The target was a methyltransferase domain from Actinomycetes.

Target sequence: MTGVDIDPELIDEARRVCPEATWVTADLVDLPQALGIESDAGEDGFELIVCAGNVMGFLARSTRKPVLENFRKVLAPGGRAVIGYGSGPGRDYAFAQFLEDAREVGLNVDSTFSSWDLRPFAEGSEFIVAVLSR

Starting minibinder: SSREEIAKKAFKFLSSLNPNSLKIFDFDSDEYDDKTIKKIIIAIKYLLNGKLSEEDQKEFEKLFNE

This is the structural model for those sequences.
């Protein structure tokens, strides 16, 4: 199991509290390099990515598709990414654009919901939970 | 410290799911208290397995009906 965060002080504390897990300090634009993956993880990739905490909503526009492509690269074949984020101030990544970007980098959009209680996703939703797959 | 508490939440989240998983989470967010983390874990179990155990189903109903 692996945890990734950009804050090195949080990662240092996580290593102290839980030394048995793998902890990586990284920006998501550098995710494959930070994990030692040069181009594609293949069958050694992750079976599951969980990206919660509104991380996608805070991505700079130029990093959106690169980060989604990085998720694809580190997933094993058939691996899934569960991504949740909401709209709001500073979180202007439109959900339709997010889903289009995911498809354009070669991810499948398997399911979408409007919340963590898995209610239906619809136009006008203020939150998305998306299940993507490789 | 507050960072220690955040790290413990991250560990709880990591240990509750598939060992071959990558977790990307803004652990500093005020929006992610212990209750919210439990909600996310249960939702992911359902999405992965298509079902919940009886214990997880009861916990789901409790968490989302408060």

All structures and binding effects here were computed rather than measured, and may be mistaken.

## Candidate 1

Together, Lys23→Val, Ile40→Met and Leu47→Ile were predicted to improve binding. In the binder's strand, Val23 kept the backbone hydrogen bonds to target Thr2 and Val4. In helix 3, Met40 stayed against target Trp116, while Ile47 retained its hydrophobic neighbours and added target Val82 and Arg80. No substitution could be credited alone, and all three entered the parent sequence, the running best.

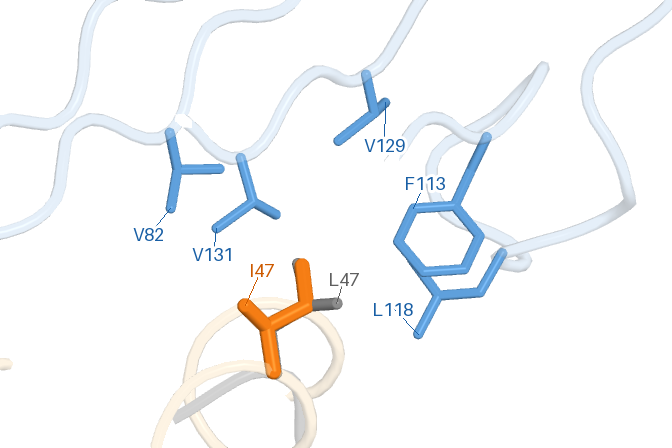
Leu47→Ile near target Val82, Phe113, Leu118 and Val131, with the old side chain gray, the new one orange and target residues blue. Throughout, dashed lines are the polar contacts of just the one model drawn; the text counts only contacts that most of the models share.

## Candidate 2

Leu14→Tyr, Phe25→Leu and Glu31→Ser left computed binding about level. In helix 1, Tyr14 traded target Met1 and Trp23 for Val50. In helix 2, Leu25 gained a backbone hydrogen bond to target Val4, while loop residue 31 lost its salt bridge to target Arg91. Gains and losses may have cancelled, and the parent sequence stood.

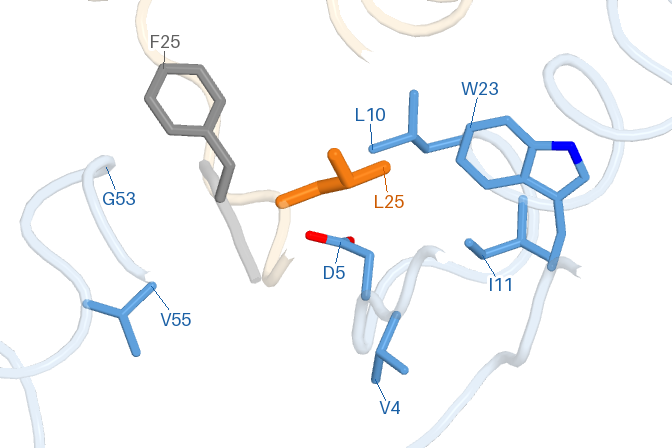
Phe25→Leu among target Val4, Asp5, Leu10 and Trp23.

## Candidate 3

Asp26→Gln, in helix 2, was neither favored nor disfavored by the calculation and was not kept. Aspartate had rested against target Gly53; the longer, neutral glutamine only grazed that area, apparently finding no firm partner.

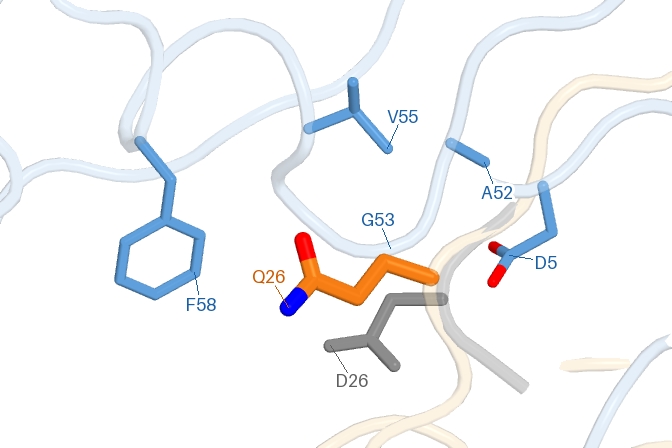
Asp26→Gln near target Asp5, Gly53 and Val55.

## Candidate 4

Arg3→Gln made little difference to predicted binding and was set aside. This helix 1 position lost its salt bridges to target Asp7 and Glu9, suggesting that those pairs contributed little overall, as often happens when water competes for the charges.

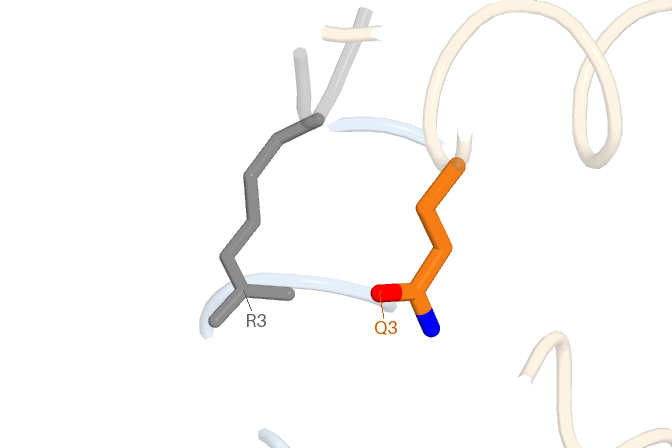
Arg3→Gln, with the old binder laid onto the new pose and no target residue close enough to draw.

## Candidate 5

With Glu4→His, computed binding held roughly steady, and the parent sequence stayed. In helix 1, glutamate had sat near the similarly charged target Glu13, which histidine only brushed. Removing that apparent repulsion brought no evident benefit.

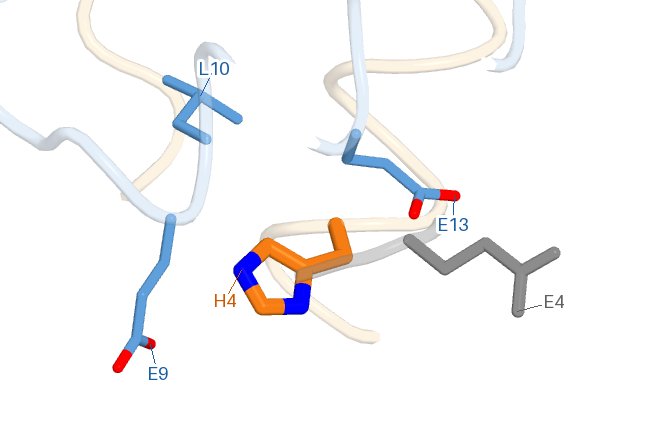
Glu4→His near target Glu9, Leu10 and Glu13, with the old binder superimposed on the new pose.

## Candidate 6

Asp26→Thr was predicted to leave the complex about as stable and was not retained. The branched threonine leaned on target Val55 instead of Gly53. As with glutamine, the result suggested that position 26 did not need its charge.

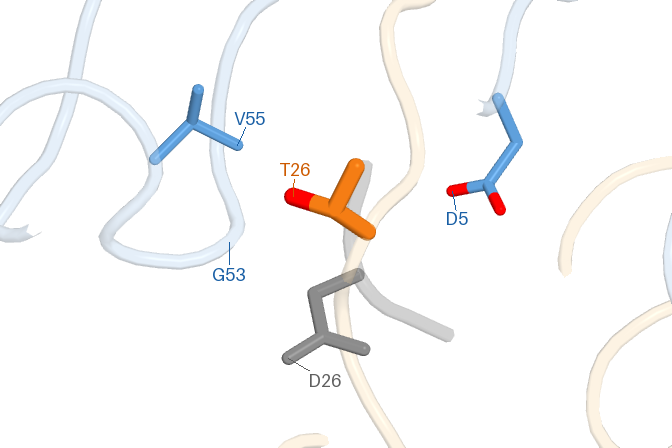
Asp26→Thr beside target Asp5, Gly53 and Val55.

## Candidate 7

The calculation favored Phe25→Ala, Asp26→Gly and Ser29→Asn, all in helix 2. Ala25 gave up the ring's contacts with target Ala52 and Gly53 but formed a backbone hydrogen bond to target Val4. Gly26 only skimmed the surface, and position 29 still had no steady partner. Smaller residues may have let the backbone settle, though none was tested alone. All three were carried forward.

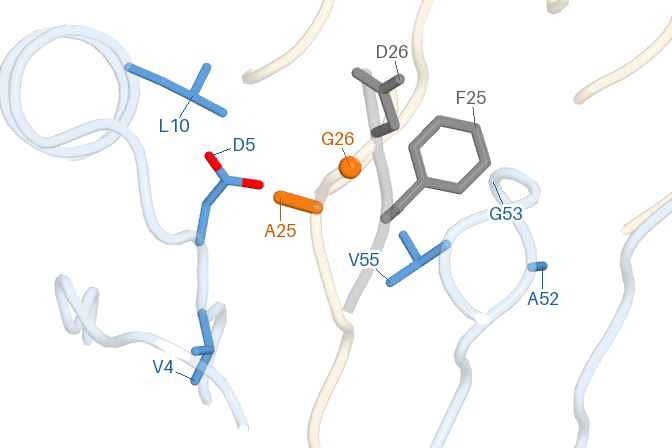
Phe25→Ala and Asp26→Gly near target Val4, Asp5, Ala52 and Gly53.

## Candidate 8

Asp28→Leu, also in helix 2, was predicted to impair binding and was dropped. Aspartate had no steady target contact, whereas leucine reached target Ala14. That added nonpolar contact did not explain the result.

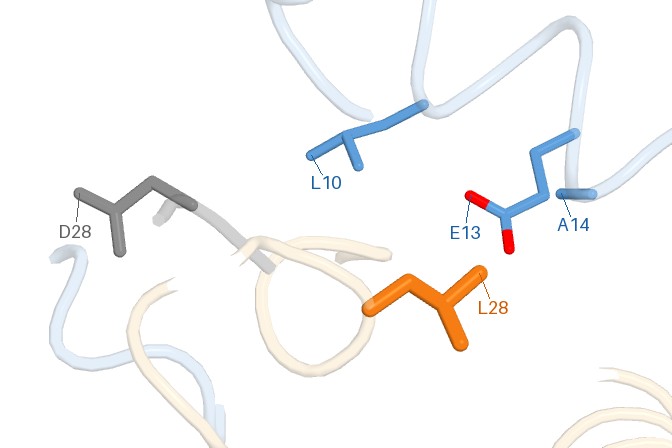
Asp28→Leu near target Leu10, Glu13 and Ala14, with the old binder overlaid on the new pose.

## Candidate 9

Pro19→Ile, in the loop before the strand, was predicted to stabilize the complex and joined the parent sequence. Proline's backbone had hydrogen-bonded to target Met1; isoleucine instead nestled against target Glu47 and Leu48. Its branched hydrocarbon plausibly suited that leucine and the nonpolar stem of the glutamate.

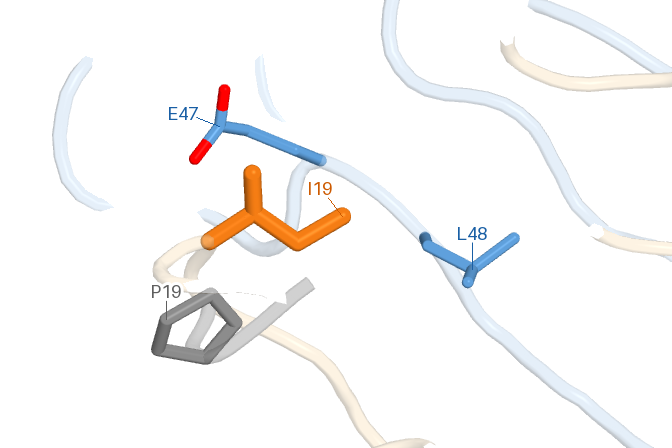
Pro19→Ile beside target Glu47 and Leu48.

## Candidate 10

With Tyr32→Trp and Phe64→Lys, computed binding went up, and both were kept. Loop residue Trp32 still lay against target Ala52 and Trp116, without tyrosine's hydrogen bonds. In helix 4, Lys64 lost contact with target Arg119 but stayed beside target Asp117. Either the broader ring or a positive charge near that acid might have helped.

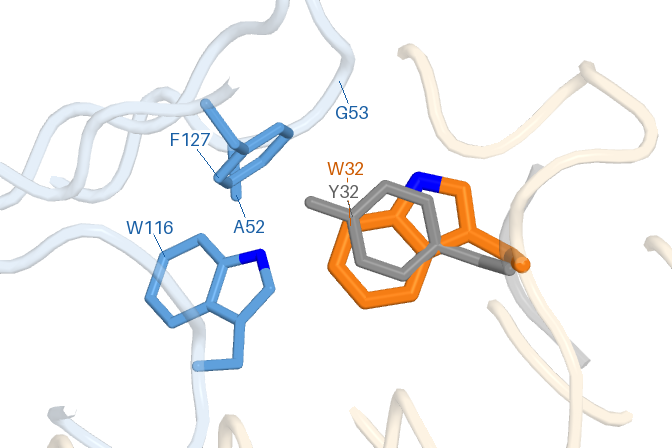
Tyr32→Trp among target Ala52, Gly53, Trp116 and Phe127.

## Candidate 11

Asn20→Lys had no clear effect on predicted binding and was not adopted. This loop position lost its hydrogen bond to target Gly45, kept bonds to target Asp44 and Glu47, and added backbone pairing with target Leu48. The largely preserved network probably explained the tolerance.

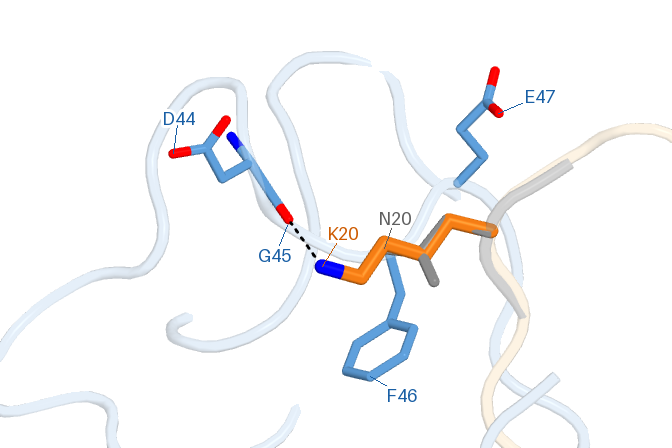
Asn20→Lys alongside target Asp44, Gly45, Phe46 and Glu47.

## Candidate 12

Asp28→Leu, tried on the updated parent sequence, was now predicted to improve binding and was retained. Unlike in candidate 8, aspartate already touched target Leu10, so leucine supplied a hydrophobic partner at an existing contact. The backbone of binder Gly26 also gained a hydrogen bond to target Asp5. The substitution's value apparently depended on where the surrounding structure placed it.

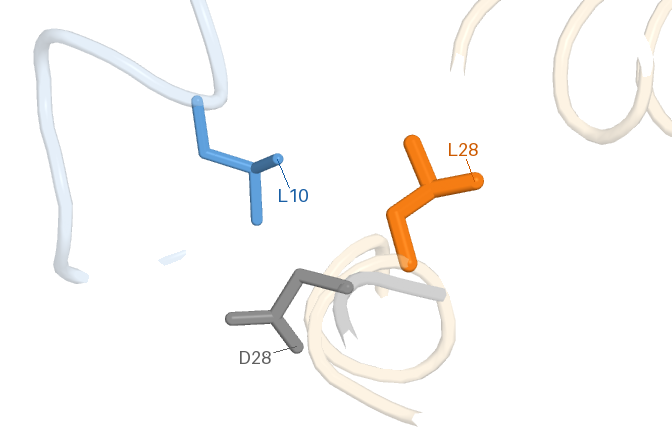
Asp28→Leu beside target Leu10.

## Candidate 13

Ile19→Asn was predicted to destabilize the complex greatly and was discarded. The polar asparagine abandoned target Glu47 and Leu48 and merely grazed target Met1, while binder Asn20 lost hydrogen bonds to target Asp44 and Glu47. This suggested that isoleucine helped seat the neighbouring loop residues too.

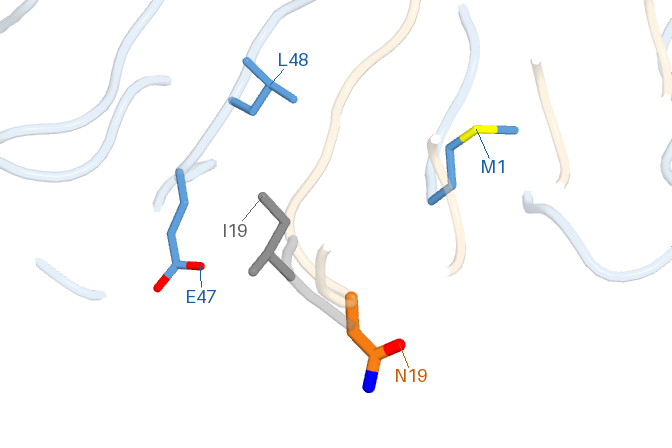
Ile19→Asn near target Met1, Glu47 and Leu48.

## Candidate 14

With Asp30→Lys, computed binding went down, so the parent sequence stood. This loop aspartate had hydrogen-bonded to both the backbone and side chain of target Asn54. Lysine kept only the contact with target Gly53, presumably because a long hydrogen-bond donor could not replace a short acceptor.

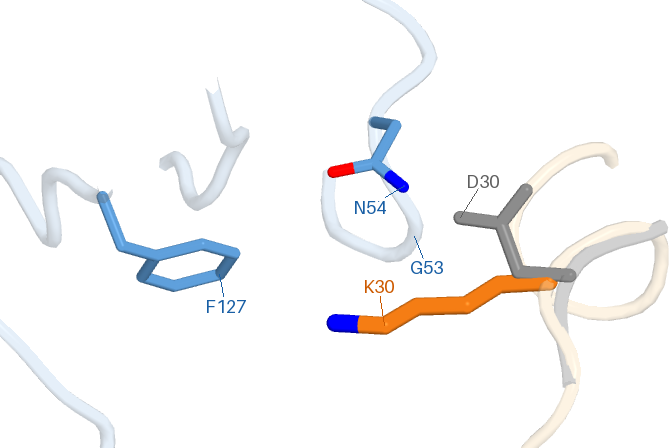
Asp30→Lys near target Gly53, Asn54 and Phe127.

## Candidate 15

Glu4→Met was disfavored by the calculation and left behind. Methionine pressed against target Glu13 and Val17, which glutamate had only brushed, but binder Ala7 lost its contact with that valine. The new packing may have displaced a more useful fit.

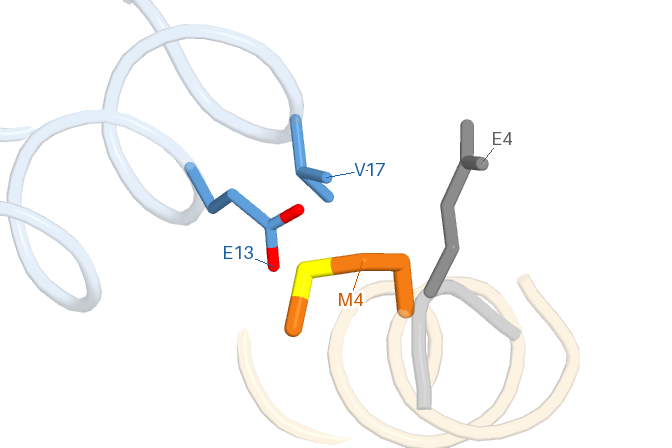
Glu4→Met beside target Glu13 and Val17.

## Candidate 16

Trp32→Tyr, Lys39→His and Leu48→Arg were predicted to impair binding severely, and none was kept. Tyr32 hydrogen-bonded to target Gly53 and Trp116, but in helix 3, His39 lacked lysine's salt bridge to target Asp117. Binder Arg48 exchanged contacts with target Leu48 and Arg80 for a salt bridge to target Glu47, and binder Asn20 lost backbone bonds. Charge at a hydrophobic contact may have unsettled the loop, though the cause was not isolated.

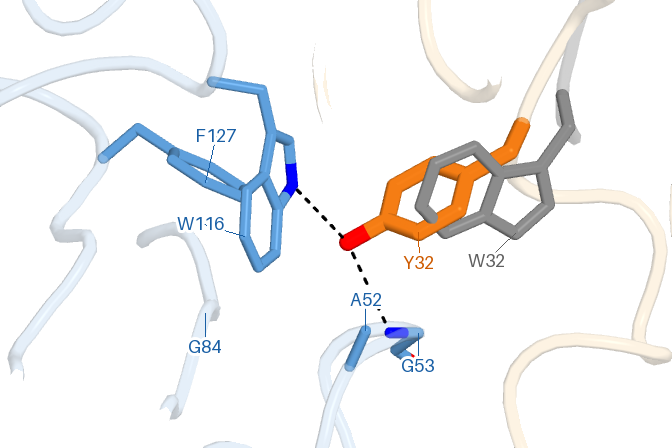
Trp32→Tyr among target Ala52, Gly53 and Trp116.

## Candidate 17

With Arg3→Leu, Asn20→Gly and Leu48→Arg, computed binding fell sharply, and the set was rejected. Leu3 replaced a salt bridge to target Glu13 with packing. Gly20 preserved only backbone pairing with target Glu47, and binder Arg48 again left target Leu48 for that glutamate. Sharing this arginine with candidate 16 made it a suspect, but the thinner loop network could also have mattered.

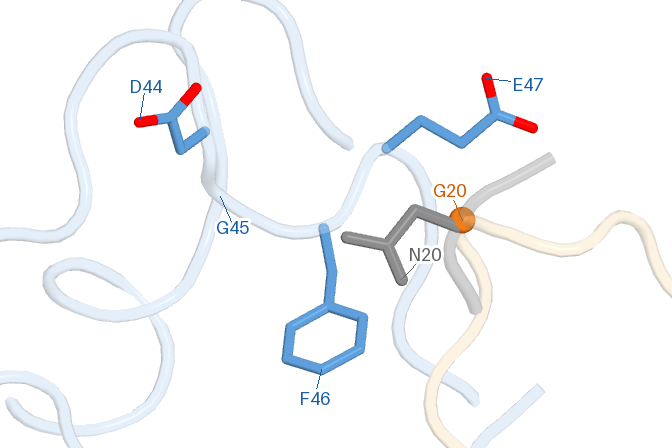
Asn20→Gly alongside target Asp44, Gly45, Phe46 and Glu47.

## Candidate 18

Ser15→Gly, Ile19→Gly and Asn20→Trp were strongly disfavored by the calculation and were not kept. Position 15, in helix 1, made only glancing contact before and after. Gly19 lost the packing against target Glu47 and Leu48, and Trp20, despite its bulk, kept only backbone pairing with target Glu47. Losing isoleucine probably contributed, given candidate 13.

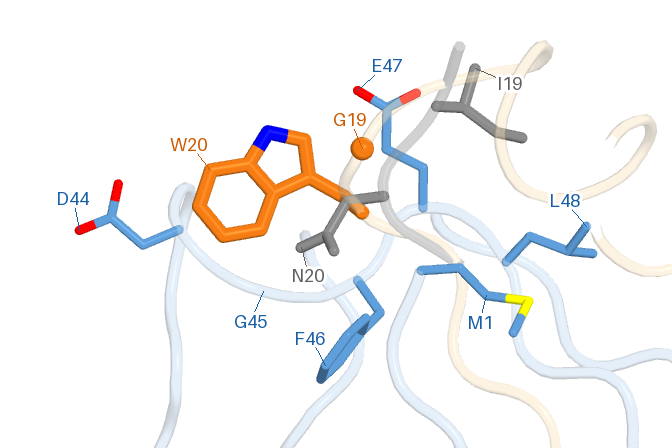
Asn20→Trp and Ile19→Gly near target Met1 and Asp44 through Leu48.

## The resulting design

Candidate 12 was the overall best, predicted to bind far better than the start. It carried Pro19→Ile, Lys23→Val, Phe25→Ala, Asp26→Gly, Asp28→Leu, Ser29→Asn, Tyr32→Trp, Ile40→Met, Leu47→Ile and Phe64→Lys.

Final sequence: SSREEIAKKAFKFLSSLNINSLVIAGFLNDEWDDKTIKKMIIAIKYILNGKLSEEDQKEFEKLKNE

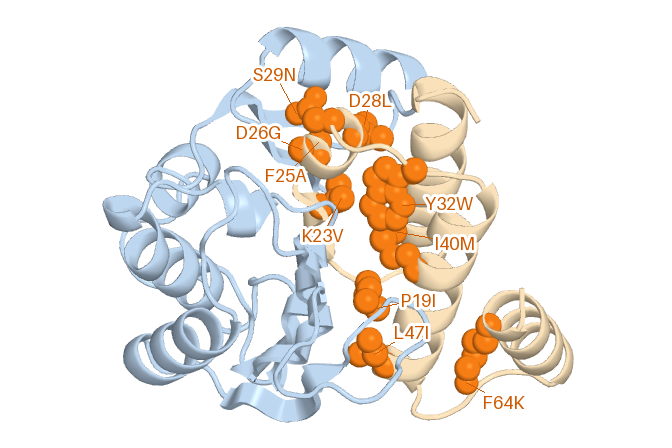
The whole final complex, with the target pale blue, the binder pale orange and side chains differing from the start as orange spheres.

## What the predictions favored

The favored design paired the backbone of binder residues 20–25 with target Thr2, Val4, Glu47, Leu48 and Val50, setting binder Leu22 and Ile24 among hydrophobic residues. The binder's aromatic Phe11 covered the patch around target Val17 and Trp23. Nonpolar helix 3 residues, including Met40 and Ile47, met target Trp116, Leu118 and Val131, and binder Lys39 formed a salt bridge with target Asp117. These features were modelled but not tested individually.

Single substitutions gave the clearest preferences on the binder: a branched hydrophobic residue at 19, a short hydrogen-bond acceptor at 30, and leucine at 28 when it faced target Leu10. Positions 3 and 26 tolerated polar replacements, and position 20 accepted lysine with its network largely intact.

The predictions argued against asparagine at 19, lysine at 30 and methionine at 4, and against combinations that put arginine at binder position 48 or stripped the contacts from positions 19 and 20.